User: The target is a DUF5666 domain-containing protein from Bacteria candidate phyla.

Target sequence: MTLATVPAQAAAVSLLLPQTRTGTVQSVRPVDIHGDRYLDLAVSLDDPGSAPVVGRVGAMECPPDLKPGDRVSLRFTMGVITSVSRA

Starting minibinder: SIEEILRRLIREFYEKREYIEELFRYLRGYESEELRELRELFYNLQKRYREILRRGASVEEIKDLLKVANYIIAELLDIIEEVERRRRRRQ

The two are predicted to dock like this:
Amino acid sequence: MTLATVPAQAAAVSLLLPQTRTGTVQSVRPVDIHGDRYLDLAVSLDDPGSAPVVGRVGAMECPPDLKPGDRVSLRFTMGVITSVSRA
Amino acid sequence: SIEEILRRLIREFYEKREYIEELFRYLRGYESEELRELRELFYNLQKRYREILRRGASVEEIKDLLKVANYIIAELLDIIEEVERRRRRRQ
């Protein structure tokens, strides 16, 4: 068992606490799951030495037209990205 | 009112919890690391939900937990679709 609850979305144990982190979008992939739209995101966090965070976020929780290179603020809840806003 | 909003969110959480349990039951017998991690997240989600209810939950706290529940649902549906695709190929 890993020490992290959601290792694909949280690269470090500290992301399990409710918090906001800033970074730069590396990739955006729209996904439709049973009629609901999501974005699969990869984000390079500003924290030194941090691995990119990969996660799936509801499209309604993200700004429109999110693209690689965009600066974003990510809200984490229990290691899951629960909202994205432009930084 | 805030009380009405909280009651709606609490009912919504209950409904999502029941749906998540149904999706896990559909996947009974299937094993993967991803499924195992989603079970642990669901366990911790329910534990966190009970904790915030005991303290007197805020609207923001419950909404955040609902978004985690939605994440679990989306991931489980994705796994279910893959399982069904594999079953169809074997037939």

All structures and binding changes here are computed predictions, not measurements. What happens when the binder takes N44T, L45F and E60A together?

Reply: Computed binding goes down. In the starting design, binder L45 rests against target M78, N44 grazes the same methionine, and E60 forms a salt bridge with target R75. The mutant cannot be placed reliably on the target, so its contacts are unknown and no single edit can be blamed. The starting design remains the parent.

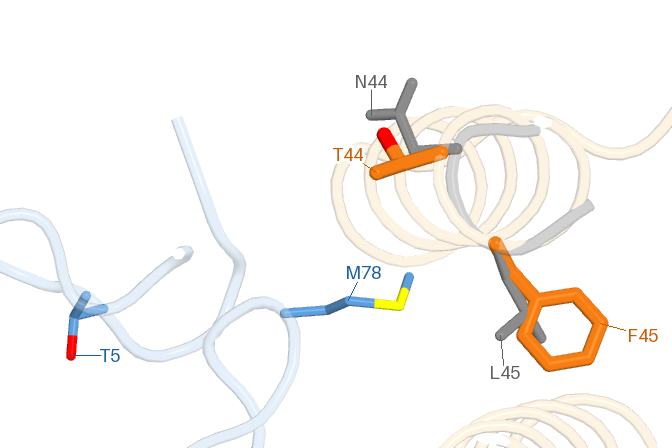
Binder edits N44T and L45F with target T5 and M78, showing old side chains in gray, new ones in orange and target residues in blue. The close-ups each come from a single predicted structure, whose polar contacts are dashed; only those that persist from model to model count as bonds in the text.

User: What does D64G do in the binder's third helix?

Reply: The modelled interface deteriorates. D64 pairs with target R75 and lies against target T77, whereas glycine only brushes T77 and T82. The bridge from binder E60 to R75 disappears too. Losing both charge pairs probably explains the result, and glycine may also loosen the helix.

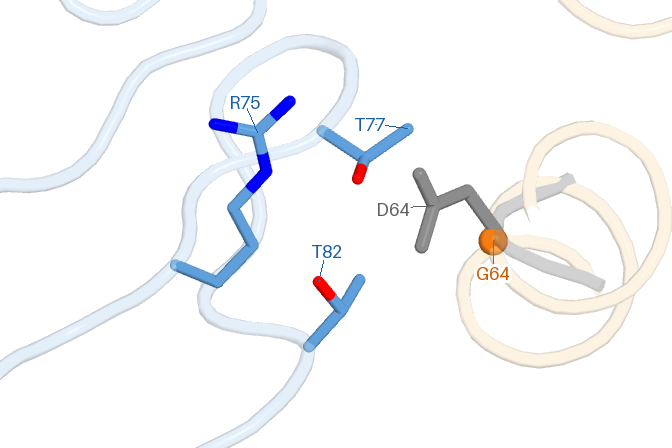
Binder edit D64G with target R75, T77 and T82.

User: And E40Q, R48V and V68T together?

Reply: They are expected to reduce affinity sharply. Binder E40 has no steady partner, but R48 leans on target M78, and V68 sits against target T77 and V80. The mutant has no dependable placement. A shorter side chain at 48 or a hydroxyl at 68 could spoil that packing, though the effects cannot be separated.

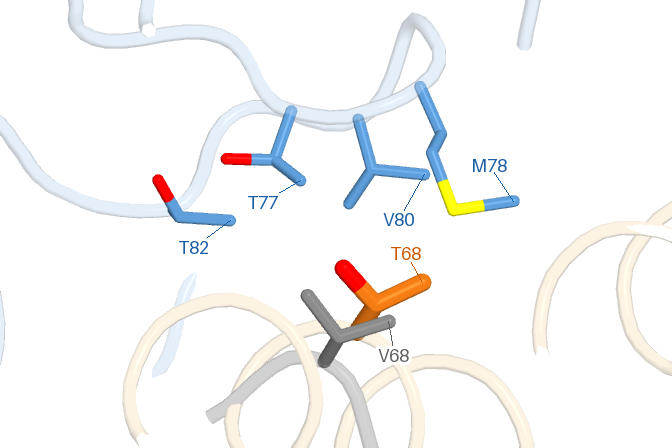
Binder edit V68T with target T77, M78, V80 and T82.

User: How does D78E fare?

Reply: Computed binding goes up, and this mutant becomes the parent. Both acids, late in the third helix, form a salt bridge with target R56. With glutamate the binder shifts, and its E60 loses the bridge to target R75. The extra methylene may let the R56 pair form in a more comfortable arrangement, but the contacts alone do not explain the gain.

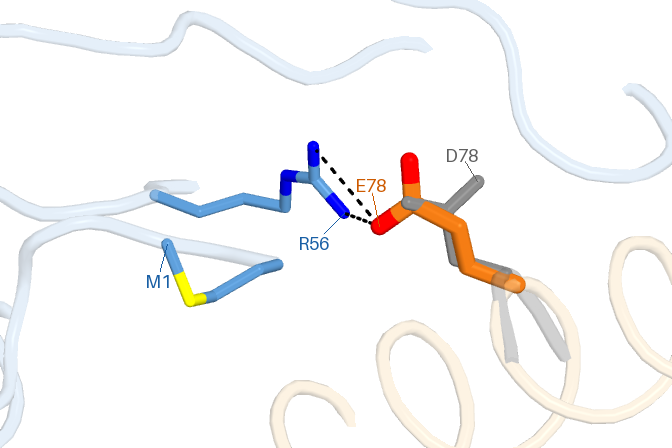
Binder edit D78E with target M1 and R56.

User: What about L41I, R48Y and A74R?

Reply: The modelled interface deteriorates severely. In the parent, L41 and R48 both touch target M78, while A74 lies against target Y38. No trustworthy complex emerges for the mutant. Arginine may be too large for the alanine's place, but the two edits beside M78 could matter as well.

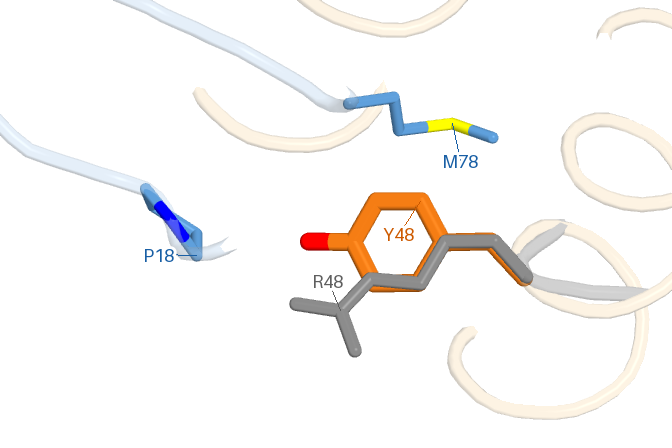
Binder edit R48Y, overlaid on the parent's pose, with target P18 and M78.

User: What does serine do at position 64, as D64S?

Reply: It is expected to reduce affinity. Serine keeps the contact with target T77 but cannot make the salt bridge to target R75. Since glycine and serine both fall short of aspartate, the negative charge looks like the useful feature here.

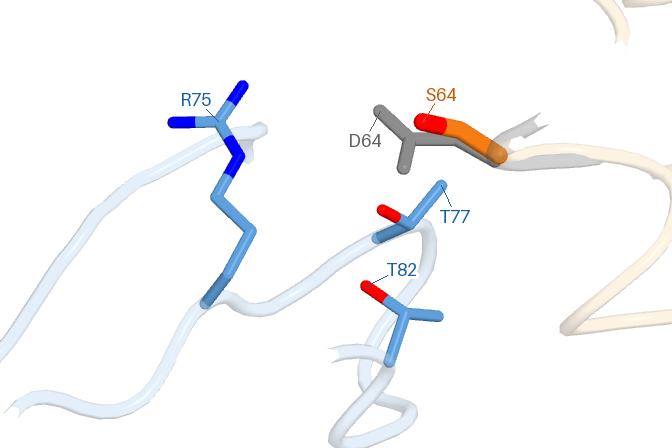
Binder edit D64S with target R75, T77 and T82.

User: How do R48K, A74L and E78G turn out?

Reply: Computed binding goes down steeply. In the parent these positions meet target M78, Y38 and R56, respectively, but the mutant's placement is too uncertain to read. Glycine necessarily gives up the charge pair with R56, and leucine adds bulk at 74, although neither is isolated as the cause.

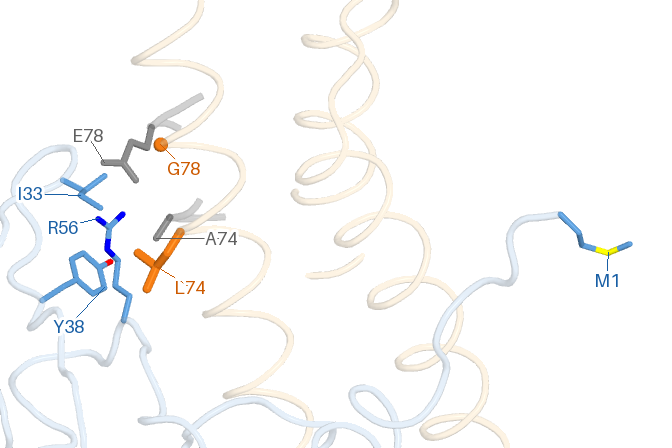
Binder edits A74L and E78G with target M1, I33, Y38 and R56.

User: What happens with L77Y?

Reply: The modelled interface improves, so Y77 joins E78 in the parent. Leucine at this third-helix position lies against target I33 and H34. Tyrosine stays against H34 and adds a hydrogen bond to it. An aromatic ring bearing a hydroxyl plausibly suits histidine, which offers both a flat surface and polar atoms.

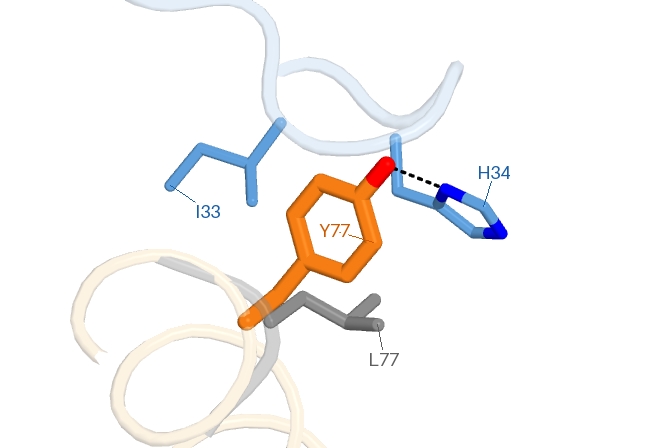
Binder edit L77Y with target I33 and H34.

User: And the combination of Y19E, E40Q and E60Q?

Reply: It is expected to enhance affinity, and all three edits pass into the parent. Binder positions 19 and 40, in the first and second helices, have no steady target contact before or after. E60, which bridges to target R75 again in the Y77 parent, becomes a glutamine that only skims it. These contacts do not account for the gain, though they suggest that this bridge is dispensable.

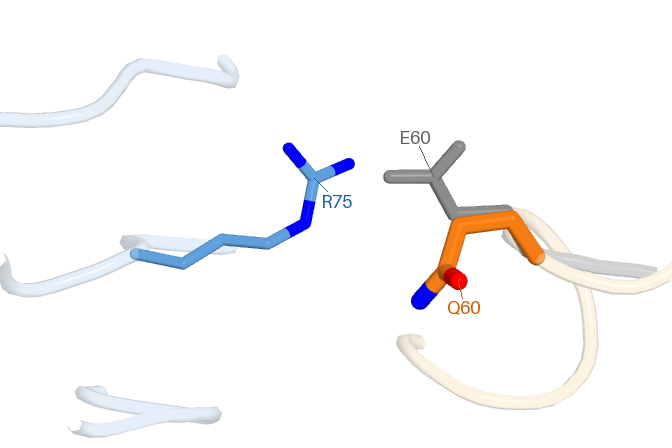
Binder edit E60Q with target R75.

User: What does Y77R do?

Reply: Computed binding goes down a long way. Arginine still touches target H34 and gains a salt bridge with target D36, but the hydrogen bond to H34 is gone, and binder A74 loses contact with target I33. The new charge pair apparently cannot replace the fit that tyrosine provides.

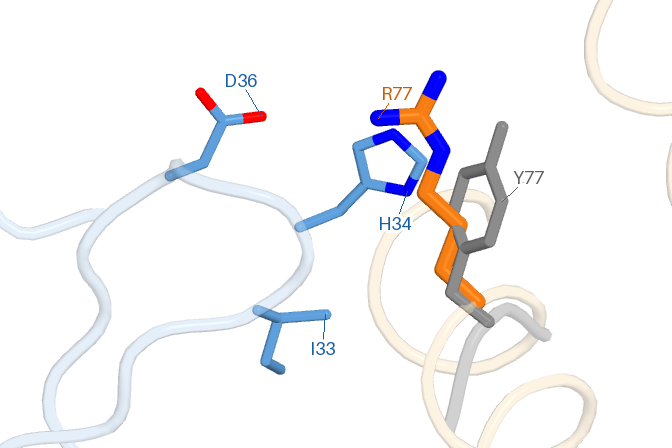
Binder edit Y77R with target I33, H34 and D36.

User: How about E75Q?

Reply: Computed binding is about the same, and the parent keeps E75. The salt bridge from this third-helix glutamate to target R56 becomes a hydrogen bond from glutamine. A neutral polar partner seems sufficient, perhaps because binder E78 still offers R56 a negative charge.

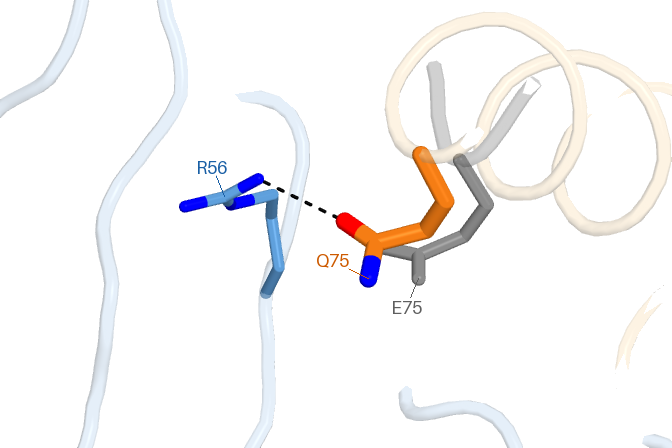
Binder edit E75Q with target R56.

User: What is the result of Y77N?

Reply: The modelled interface deteriorates. Asparagine stays in contact with target H34 but makes no hydrogen bond to it, and binder A74 again parts from target I33. Polarity alone seems insufficient at 77, where tyrosine's reach and broad ring probably both count.

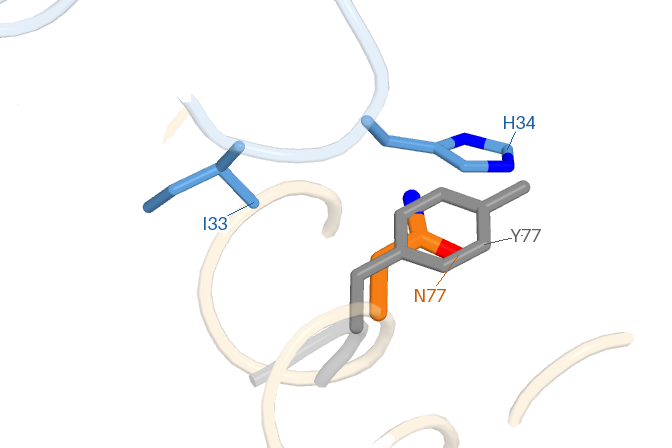
Binder edit Y77N with target I33 and H34.

User: What about N70V, Y77L and E78Y together?

Reply: They are expected to reduce affinity greatly. Binder position 70 only grazes target Y38 either way. L77 touches target H34 without the hydrogen bond, and Y78 trades the salt bridge for packing against target V31, I33 and R56.

Elsewhere, binder D64 and K67 gain hydrogen bonds to target T82, and binder L65 meets target M78, while A74 loses I33. The added contacts evidently do not compensate, possibly because the polar links at 77 and 78 vanish together.

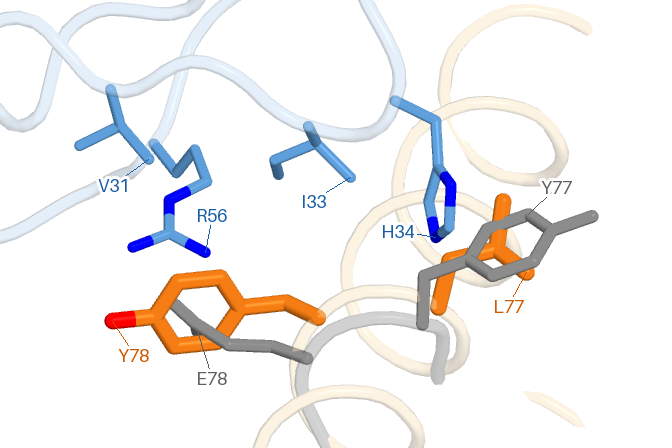
Binder edits E78Y and Y77L with target V31, I33, H34 and R56.

User: How does L6Q fare?

Reply: The modelled interface holds roughly steady, and the edit is not kept. Neither leucine nor glutamine at this first-helix position makes lasting contact with the target. Binder E78 picks up a contact with target I33, to no evident benefit.

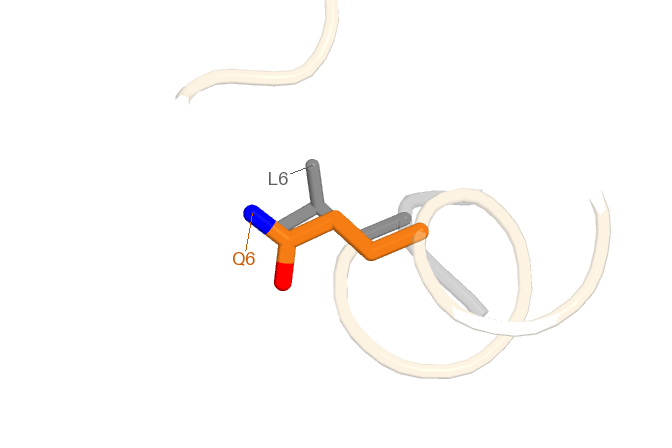
Binder edit L6Q, with no target residue close enough to draw.

User: And N44D?

Reply: Expected affinity is essentially unchanged, so N44 stays. Asparagine and aspartate are similar in size, and each only brushes target M78 from the second helix. The position seems peripheral enough to tolerate a charge.

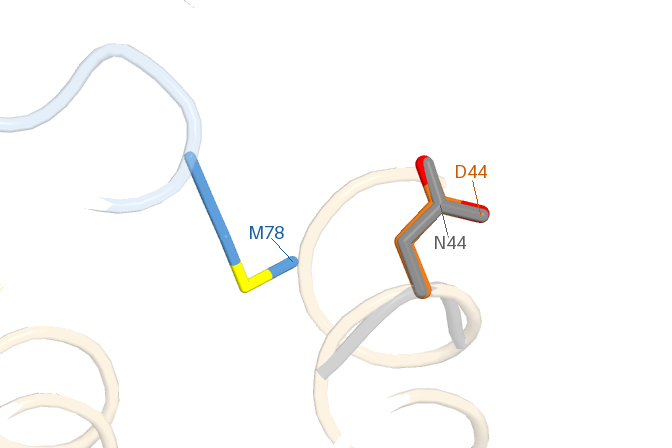
Binder edit N44D with target M78.

User: What do L45M, V68M and E75D do?

Reply: Computed binding goes down sharply. The parent sets L45 against target M78, V68 against target T77 and V80, and E75 opposite target R56. The mutant yields no reliable bound arrangement. Methionine might crowd the valine's site, or aspartate might fall short of R56, but both ideas are conjecture.

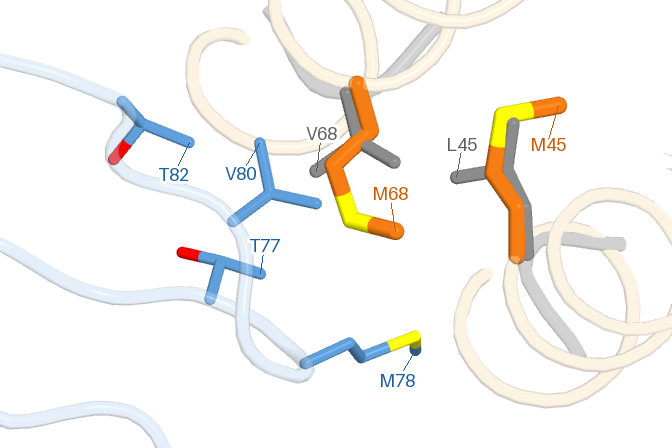
Binder edits V68M and L45M with target T77, M78, V80 and T82.

User: What happens with A74L alone?

Reply: The modelled interface deteriorates markedly. Leucine touches target I33 and Y38 just as alanine does, but its neighbours suffer. Binder Y71 loses contact with target R56, E75 loses its salt bridge to R56, and Y77 loses its hydrogen bond to target H34.

New contacts from binder K67 to the backbone of target T82, and from binder V68 to target M78, do not make up for this. The larger side chain probably wedges this end of the helix away from its partners.

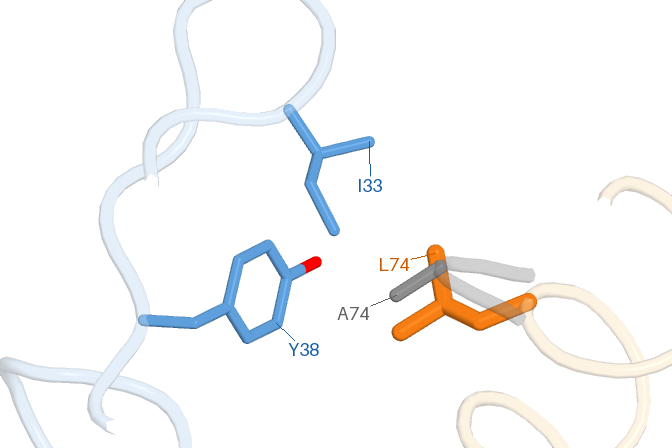
Binder edit A74L with target I33 and Y38.

User: And L45M, A74V and E75W together?

Reply: This mutant is expected to reduce affinity substantially. Binder M45 keeps the contact with target M78, and V74 touches target R56 as well as I33 and Y38. W75 gives up the R56 salt bridge and lies against target L3. As with A74L, binder Y71 leaves R56 and Y77 loses its hydrogen bond to target H34. That resemblance suggests crowding at 74, though the other edits may contribute.

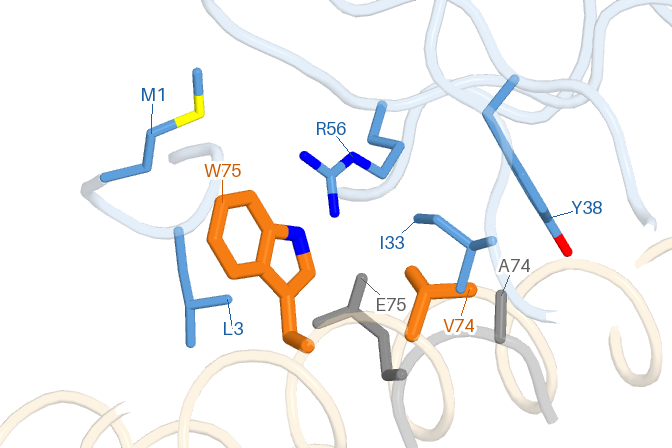
Binder edits A74V and E75W with target M1, L3, I33, Y38 and R56.

User: What does L41H do?

Reply: Computed binding goes down, and the parent keeps L41. This second-helix leucine nestles against target M78, whereas histidine makes only glancing contact with M78 and V80. Binder V68 gains a contact with M78, but the methionine appears better served by a flexible nonpolar side chain at 41 than by a polar ring.

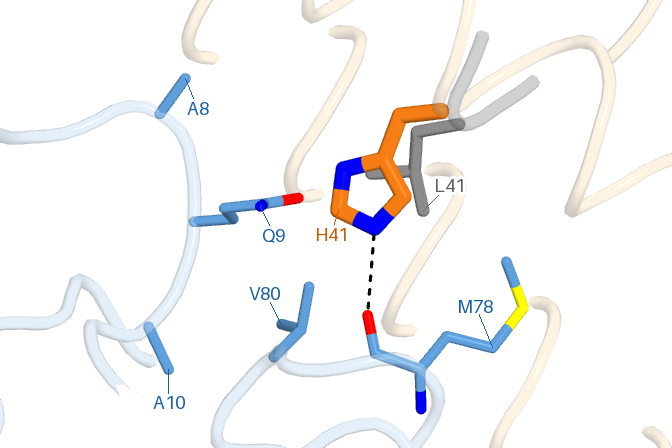
Binder edit L41H with target A8, Q9, A10, M78 and V80.

User: Which design is best overall?

Reply: It is the parent carrying Y19E, E40Q, E60Q, L77Y and D78E. Its computed binding is far better than the starting design's, and its interface is predicted with confidence.

Final sequence: SIEEILRRLIREFYEKREEIEELFRYLRGYESEELRELRQLFYNLQKRYREILRRGASVQEIKDLLKVANYIIAELYEIIEEVERRRRRRQ

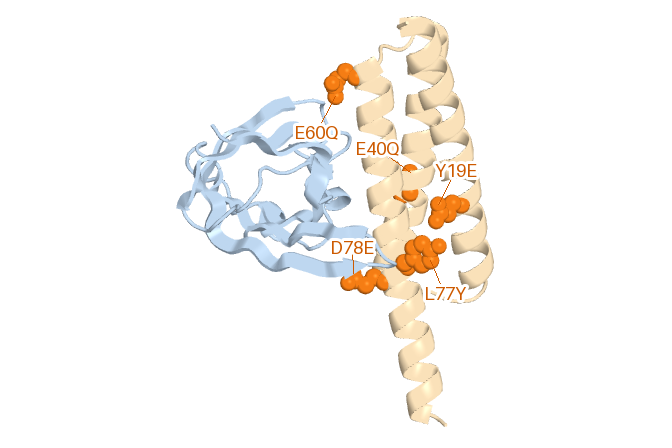
The whole final complex, with the target in pale blue, the binder in pale orange and side chains that differ from the start as orange spheres.

User: What does this target want from a binder?

Reply: The predictions favor an interface carried mainly by the binder's third helix, with acids facing the target's arginines: aspartate at 64 for R75, and glutamate in preference to aspartate at 78 for R56. Position 75 can meet R56 with either glutamate or glutamine, and an acid at 60 appears unnecessary. Tyrosine is the best residue tried at 77, where it both touches and hydrogen-bonds to target H34. Position 74 favors a small alanine against target I33 and Y38.

On the same helix, binder K67 pairs with target E61, V68 covers target T77 and V80, and Y71 lies against target R56 and V80. From the second helix, binder L41, L45 and R48 gather around target M78. Of these six, only L41 is edited alone, so the case for the others rests mostly on their modelled contacts.

The predictions argue against adding bulk at 74, removing the acid at 64, putting a polar ring at 41, or exchanging the tyrosine at 77 for a short amide or an arginine, even one that gains a salt bridge.